Designing a minibinder for a bacterial CYTH domain protein

The binder covers a patch of this bacterial CYTH domain protein formed by several strands, their neighbouring loops and the start of the chain. The surface mixes nonpolar and charged side chains. Nothing here was tested in an assay; structures and effects on binding alike are a model's predictions.

Target: MANPIVARWEWRTFGAGFDEPEARIRKFEQGNFKDSEEVYVLSKFSDENVKVRDDLLDIKSLQKVDSNGLEQWYPVMKAEFPISLDDLKKLFSYFKAPEPIFGKRVYTFDQFLNEIVRPNQNLRLVHVKKKRYIYVINGAIVEIADTDFDGVELRTICVEHEDTEVVMKTVRELALESLPNINYIQAMKKSVGMA

Starting binder, 90 residues: MTLEELAEEYAANDALRALVRAYNEEMKRDRGIDFEKLKSNAFLIFFLKEMVQDLQFGEYDEALAELGLSKADVLEFVRAGIEALEAEEQ

Predicted complex (target, then binder):
């Protein structure tokens, strides 16, 4: 039997800021952080997490939701640019959007954005800037981040661990339990007016 | 296996160091975490646990083949590192 894949469970919220939760988090040692910029492509027909960073397309798909609403996301595809026609067809299967006519056998990142994404009414390109602050609490990863979704600024807190009980214990200890559990794709769609 | 023994094995294995370096570039992009700048065992353990998960998802299978590394051997090594670091956290 192949080694089982153990994906982390995620809890996440978005808002303007989180006074008490952040005060609790900041009692722990903060890890290194780096500002990042990346591009997401949203589809009207699916909630797949499609991200491009440094010429690498990465898709994560929601695999499970537990009784507490915790989400387990699995990586299902990676592709480097210039992206092949076969990978583009696979990508559109995740978008659940009609395939356009592909006039090229490979697309650079710029060609992908300008010829495939921007002209497509079913897709939305979102430029994302992030400044992340990482902590380890109860063995769980806790991330505070400032995000910018095409000019819409939101703060986010995420708790991740392979064990759902550790996630929930940490969420409660950080006074986060009463806040809405909202993933990145839901938050982005809301921010850019894509229902 | 002790952290010193693991460090010696790591230092002697060019392919393993190349793999870890490639993974570190991904962690810098995704989480803003640089293995070479981590200051605490908690963050080193996090880095190594992320690597275990990503290896298990097959994200580095091509790199493993190019470097002539066994996924099982790398996982065993990284897990040994996690265990040794966790023992120090006592």
């Amino acid at each position: 039997m192949a080694n089982p894949i153990v994906a982390r469970w995620e809890w996440r919220t978005f808002g303007a800021g989180f006074d008490e939760p952040e005060a609790r988090i900041r009692k722990f040692e903060q890890g290194n952080f780096k500002d990042s910029e990346e591009v997401y492509v949203l589809s009207k027909f699916s909630d797949e997490n499609v991200k491009v960073r440094d010429d690498l397309l990465d898709i994560k798909s929601l695999q499970k939701v537990d009784s507490n609403g915790l989400e387990q996301w699995y990586p299902v595809m990676k592709a480097e640019f210039p992206i092949s026609l076969d990978d583009l067809k696979k990508l559109f299967s995740y978008f659940k959007a009609p395939e356009p006519i592909f006039g090229k056998r490979v697309y650079t990142f710029d060609q992908f954005l300008n010829e495939i994404v921007r002209p497509n009414q079913n897709l939305r390109l979102v430029h994302v800037k992030k400044k992340r602050y990482i902590y380890v609490i109860n063995g769980a990863i806790v991330e505070i981040a400032d995000t910018d979704f095409d000019g819409v600024e939101l703060r986010t807190i995420c708790v991740e661990h392979e064990d759902t009980e550790v996630v929930m214990k940490t969420v409660r200890e950080l006074a986060l339990e009463s806040l809405p559990n909202i993933n990145y794709i839901q938050a982005m769609k809301k921010s850019v007016g894509m229902a | 296996m002790t952290l010193e023994e693991l460090a010696e094995e790591y230092a002697a294995n060019d392919a393993l160091r190349a793999l870890v370096r490639a993974y570190n570039e991904e962690m810098k992009r995704d989480r803003g975490i640089d293995f070479e700048k981590l200051k605490s065992n908690a963050f080193l353990i996090f880095f190594l646990k992320e690597m275990v998960q990503d290896l298990q998802f097959g994200e580095y299978d091509e790199a493993l083949a190019e470097l002539g590394l066994s996924k099982a051997d790398v996982l065993e090594f990284v897990r040994a590192g996690i265990e040794a670091l966790e023992a120090e956290e006592q």

Replacements are always in the binder. Each variant is built on and compared with the baseline, the best design up to that point.

Is R31M+F43Q predicted to make the binder bind the target better?

Result: No, it binds worse. In the baseline, R31 on helix 2 forms a salt bridge with target E160, though it lies near the like-charged target R8. F43 on helix 3 rests against target Q30, G31, I134, Y135 and V136. The variant cannot be placed reliably. Methionine gives up the charge and glutamine the broad nonpolar ring, and either loss could be responsible.

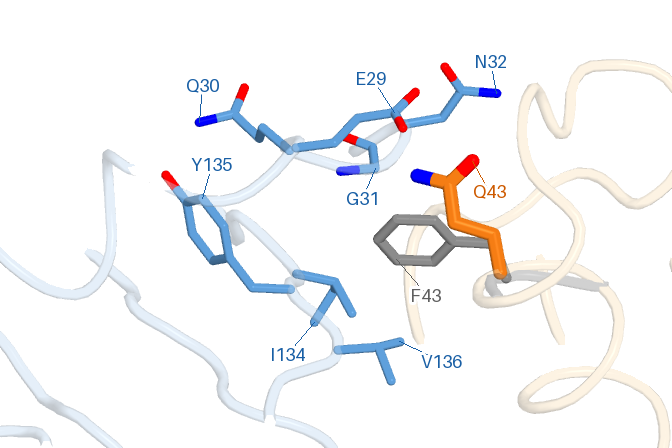
F43Q, overlaid on the baseline pose, near target Q30, I134, Y135 and V136, with the old side chain gray, the new one orange and target residues blue. Dashes in these pictures mark polar contacts in a single prediction; some don't hold up in repeat predictions, and the text doesn't count them.

Is predicted binding worse or better with F46N?

Result: Worse. F46, on helix 3, packs against target I141, and with asparagine the binder's position becomes uncertain. A short polar amide probably makes a poor cover for this nonpolar spot.

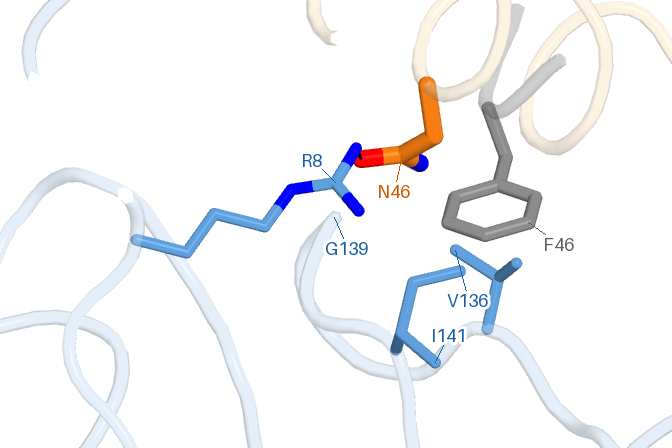
F46N beside target R8, V136, G139 and I141.

Is the modelled effect of R29L+F43R on affinity positive, negative or null?

Result: Negative. R29, on helix 2, lies against target R53 and D54. Leucine removes a likely repulsion from that arginine, but F43R puts a charge where the ring met target I134 and V136. No dependable complex emerges, and the blame cannot be divided.

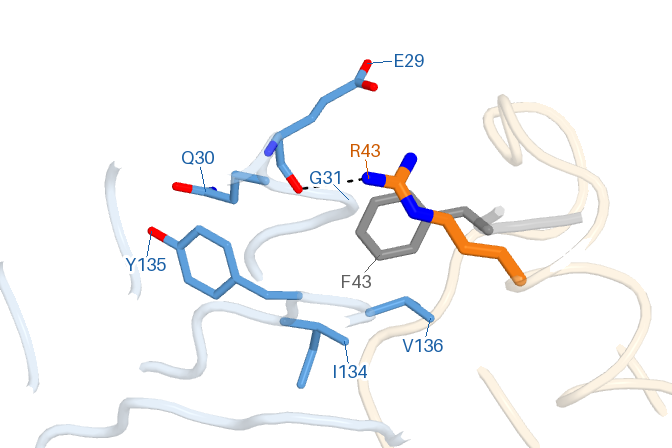
F43R beside target Q30, G31, I134, Y135 and V136.

Is D30E+S40N expected to improve binding?

Result: Yes, binding goes up. D30, on helix 2, had salt bridges to target K51 and R53 and a backbone hydrogen bond to target R132; E30 instead bonds through its backbone to target R53. In the following loop, S40 only grazed target E29, whereas the longer N40 packs and hydrogen bonds with it.

The binder also shifts. Its R29 and R31 leave their earlier partners and form backbone hydrogen bonds with target K34, and its F47 meets target F33. Either replacement may drive the gain, and both enter the baseline.

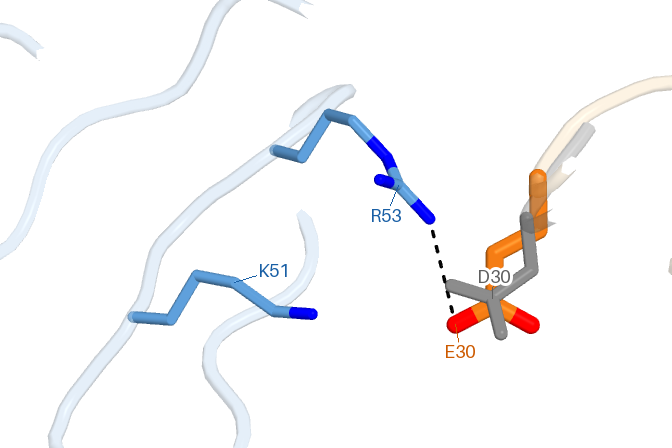
D30E near target K51 and R53, with the old binder overlaid on the new pose.

Does predicted binding get worse or better with R29L alone?

Result: Worse. R29 now hydrogen bonds to target K34 through its backbone, which leucine could also do, so that contact does not explain why the variant lacks a trustworthy pose. Arginine's charge may matter, since target D54 is nearby.

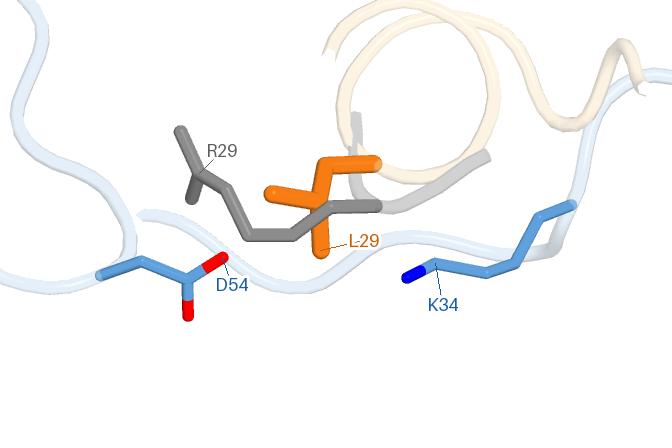
R29L, overlaid on the baseline pose, near target K34 and D54.

Is the computed effect of R31I+F46E on affinity positive, negative or null?

Result: Strongly negative. R31 packs against target F33 and pairs backbones with target K34. F46 touches target R8 and I141, with a backbone hydrogen bond to the arginine. The variant finds no convincing fit. Glutamate might seem a partner for target R8, but it also brings a charge to target I141, and branched isoleucine may fit poorly at 31.

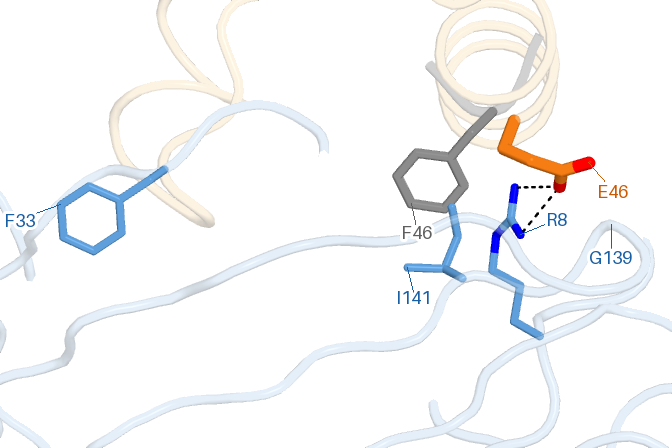
F46E beside target R8, F33, G139 and I141.

Does the model expect Q56R+E59R to bind the target better?

Result: No, it binds far worse. Q56, on helix 3, leans on target I5, and E59, on helix 4, forms a salt bridge with target K78. The variant's placement is unreliable. Turning that attraction into repulsion is a plausible cause, though the bulkier R56 may contribute.

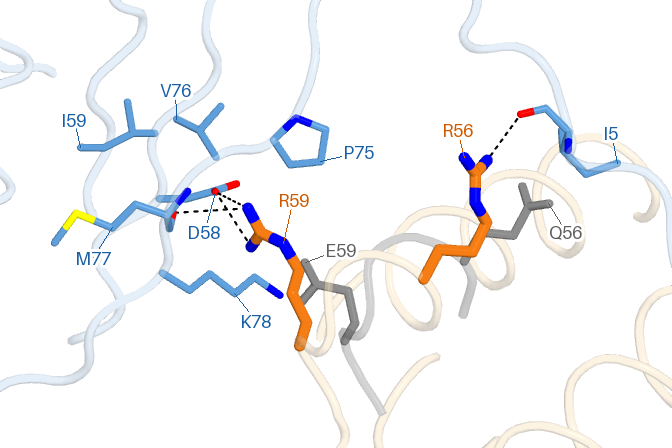
Q56R and E59R near target I5, D58, P75 and K78.

Is modelled binding worse or better with A42S+E59D?

Result: Much worse, and the pose is left in doubt. A42, on helix 3, sits against target V136, where serine adds a polar hydroxyl. Aspartate keeps the charge at 59 but is a carbon shorter, so it may struggle to reach target K78. Both changes look mild, and their effects are not separated.

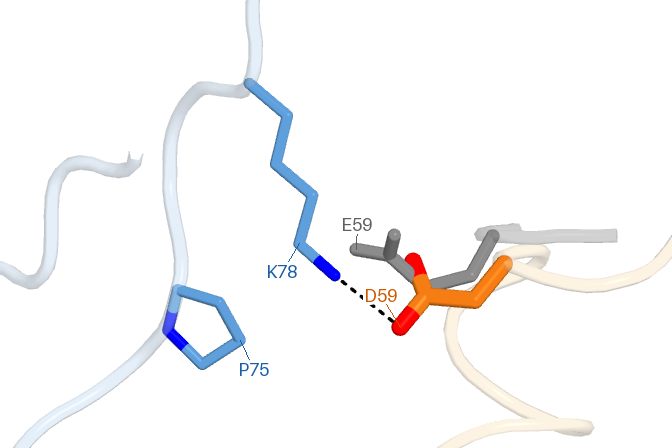
E59D beside target P75 and K78.

Is the predicted effect of E30D+Q53D on affinity positive, negative or null?

Result: Strongly negative. E30D shortens the residue that bonds to target R53. Binder Q53, on helix 3, only brushes target I5, V6, A7 and R8, and aspartate brings a charge to this largely nonpolar stretch. No clear binding mode remains. The starting design held a pose with D30, which casts some suspicion on Q53D without isolating it.

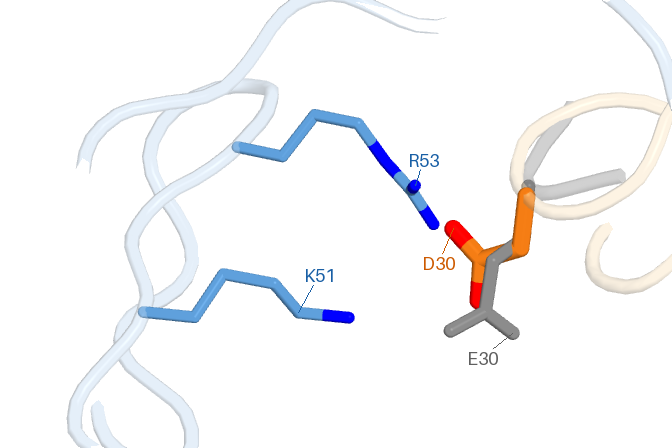
E30D, overlaid on the baseline pose, near target K51 and R53.

Is E30G+F46Y predicted to strengthen binding?

Result: No, it binds worse, with no secure placement. Glycine removes the acidic side chain near target R53 and may loosen helix 2. Tyrosine keeps the ring at 46 but adds a hydroxyl, which may be awkward near target I141. Either could account for the drop.

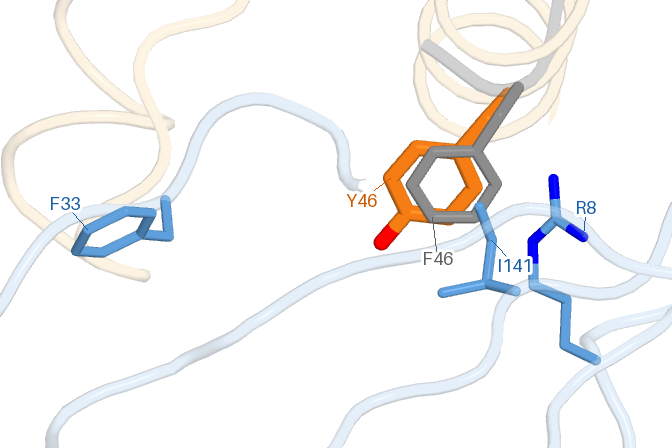
F46Y beside target R8, F33 and I141.

Is binding expected to be worse or better with Q53E+F57W?

Result: Worse. Q53E adds a charge where the binder skims target I5 through R8, while F57W enlarges the helix 3 ring that rests on target P75. The model cannot settle on an arrangement, so charge and crowding both remain possible explanations.

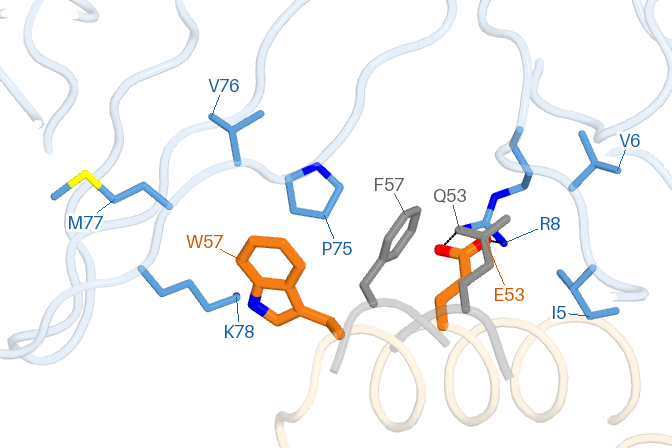
Q53E and F57W near target I5, V6, R8 and P75.

Is the modelled effect of F46M on affinity positive, negative or null?

Result: Positive. F46 touched target R8 and I141; M46 leaves the arginine and packs against target V136 and I141. Elsewhere, binder F43 gains target E29 while binder F47 loses target F33. Methionine is nonpolar, unlike the asparagine tried here, and more flexible than phenylalanine, which probably helps it fit between these branched side chains. F46M joins the baseline.

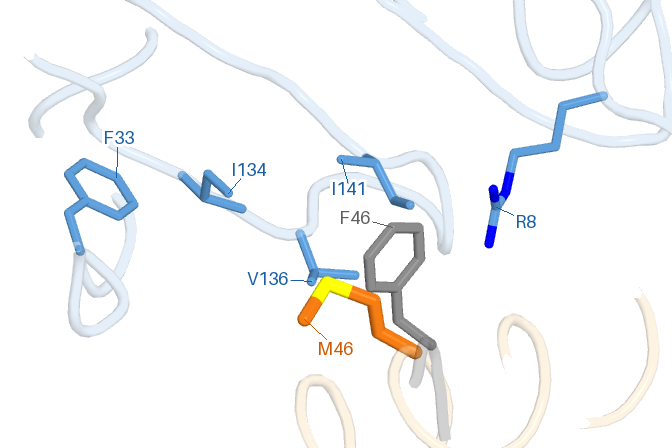
F46M beside target R8, F33, I134, V136 and I141.

Is R31W+E86K computed to make the binder bind better?

Result: Yes, binding goes up. W31 keeps the backbone pairing with target K34 and adds packing against target F33 and R132, suitable neighbours for a broad aromatic ring. Binder M46 also reaches target F33, while binder Q56 loses a hydrogen bond to the backbone of target P4. Position 86, on helix 5, has no lasting target contact before or after. Tryptophan is therefore the likelier cause, though it is not tested alone, and both are kept.

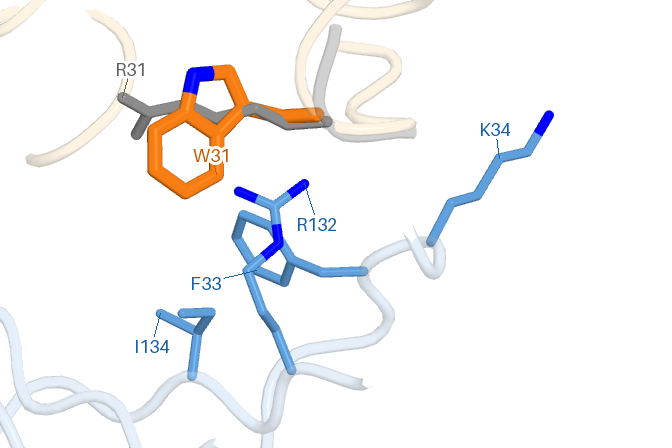
R31W beside target F33, K34, R132 and I134.

Is predicted binding worse or better with R29Y+G32R?

Result: Much worse. In this baseline, R29 forms a salt bridge with target D54; Y29 packs against target F33 and I134 instead. Loop residue G32 skimmed target N32 and K34, and R32 finds no stable partner. The binder shifts: its K28 takes over the contacts W31 had with target F33 and K34, and its E30 loses the bond to target R53. The new packing apparently cannot repay those losses.

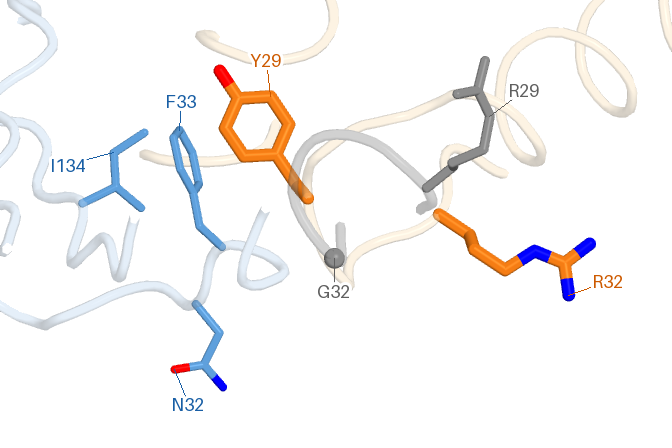
R29Y and G32R near target N32, F33 and I134, with the old binder overlaid on the new pose.

Is the expected effect of F35L+K37G on affinity positive, negative or null?

Result: Positive. Neither loop position holds a steady contact with the target, before or after. Elsewhere, binder W31 and M46 both gain target I134, M46 leaves target F33, and binder E30 trades its hydrogen bond to target R53 for packing. A smaller side chain and a flexible glycine may let the helices settle differently, but the contacts do not establish why. Both replacements are carried forward.

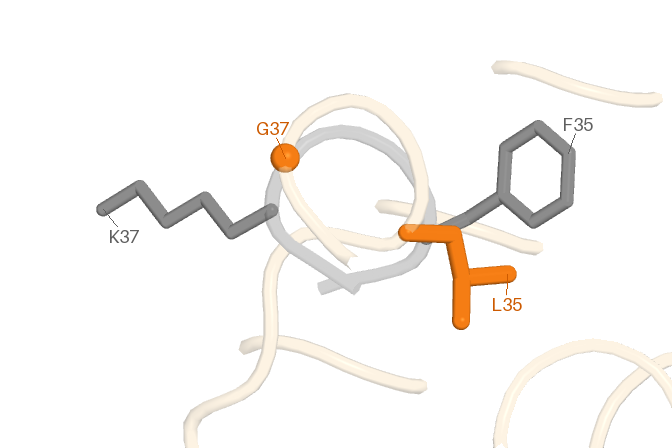
F35L and K37G, with no target residue close enough to be drawn.

The best design overall carries D30E+R31W+F35L+K37G+S40N+F46M+E86K. It is predicted to bind far better than the start, with a confidently modelled interface.

Final binder: MTLEELAEEYAANDALRALVRAYNEEMKREWGIDLEGLKNNAFLIMFLKEMVQDLQFGEYDEALAELGLSKADVLEFVRAGIEALKAEEQ

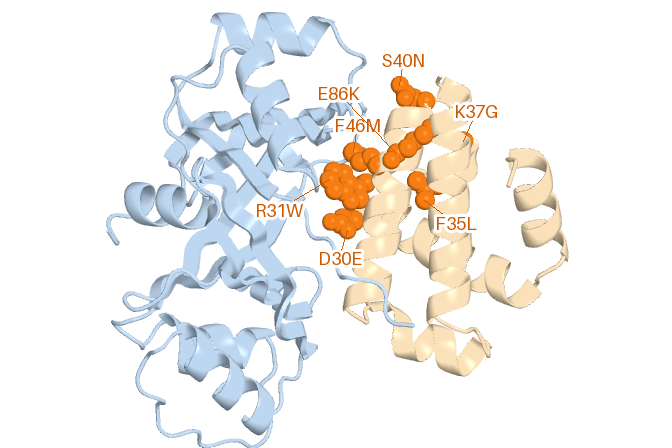
The final complex, with the target pale blue, the binder pale orange and side chains that differ from the start as orange spheres.

For this target, the predictions favor a nonpolar centre on helix 3: small A42 against target V136, aromatic F43 across the patch around target F33, I134 and V136, and flexible M46 against target I134, V136 and I141. Binder W31, I33 and F47 add packing on target F33, and binder F57 covers target I5, Y74 and P75.

Around that centre, they favor matched polar partners. Binder E30, E50 and E59 pair with target R53, R8 and K78 respectively, and binder K49 with target E162. Binder N40 hydrogen bonds to target E29 and binder Q56 to the backbone of target P4, while the backbones of binder R29 and W31 hold target K34.

The clearest things to avoid, from single replacements, are a small polar residue at binder position 46 and leucine in place of R29. Paired replacements give less certain warnings against polar or charged groups at 42 and 43, an acid at 53, a larger ring at 57, and shortening or reversing the charge of E59.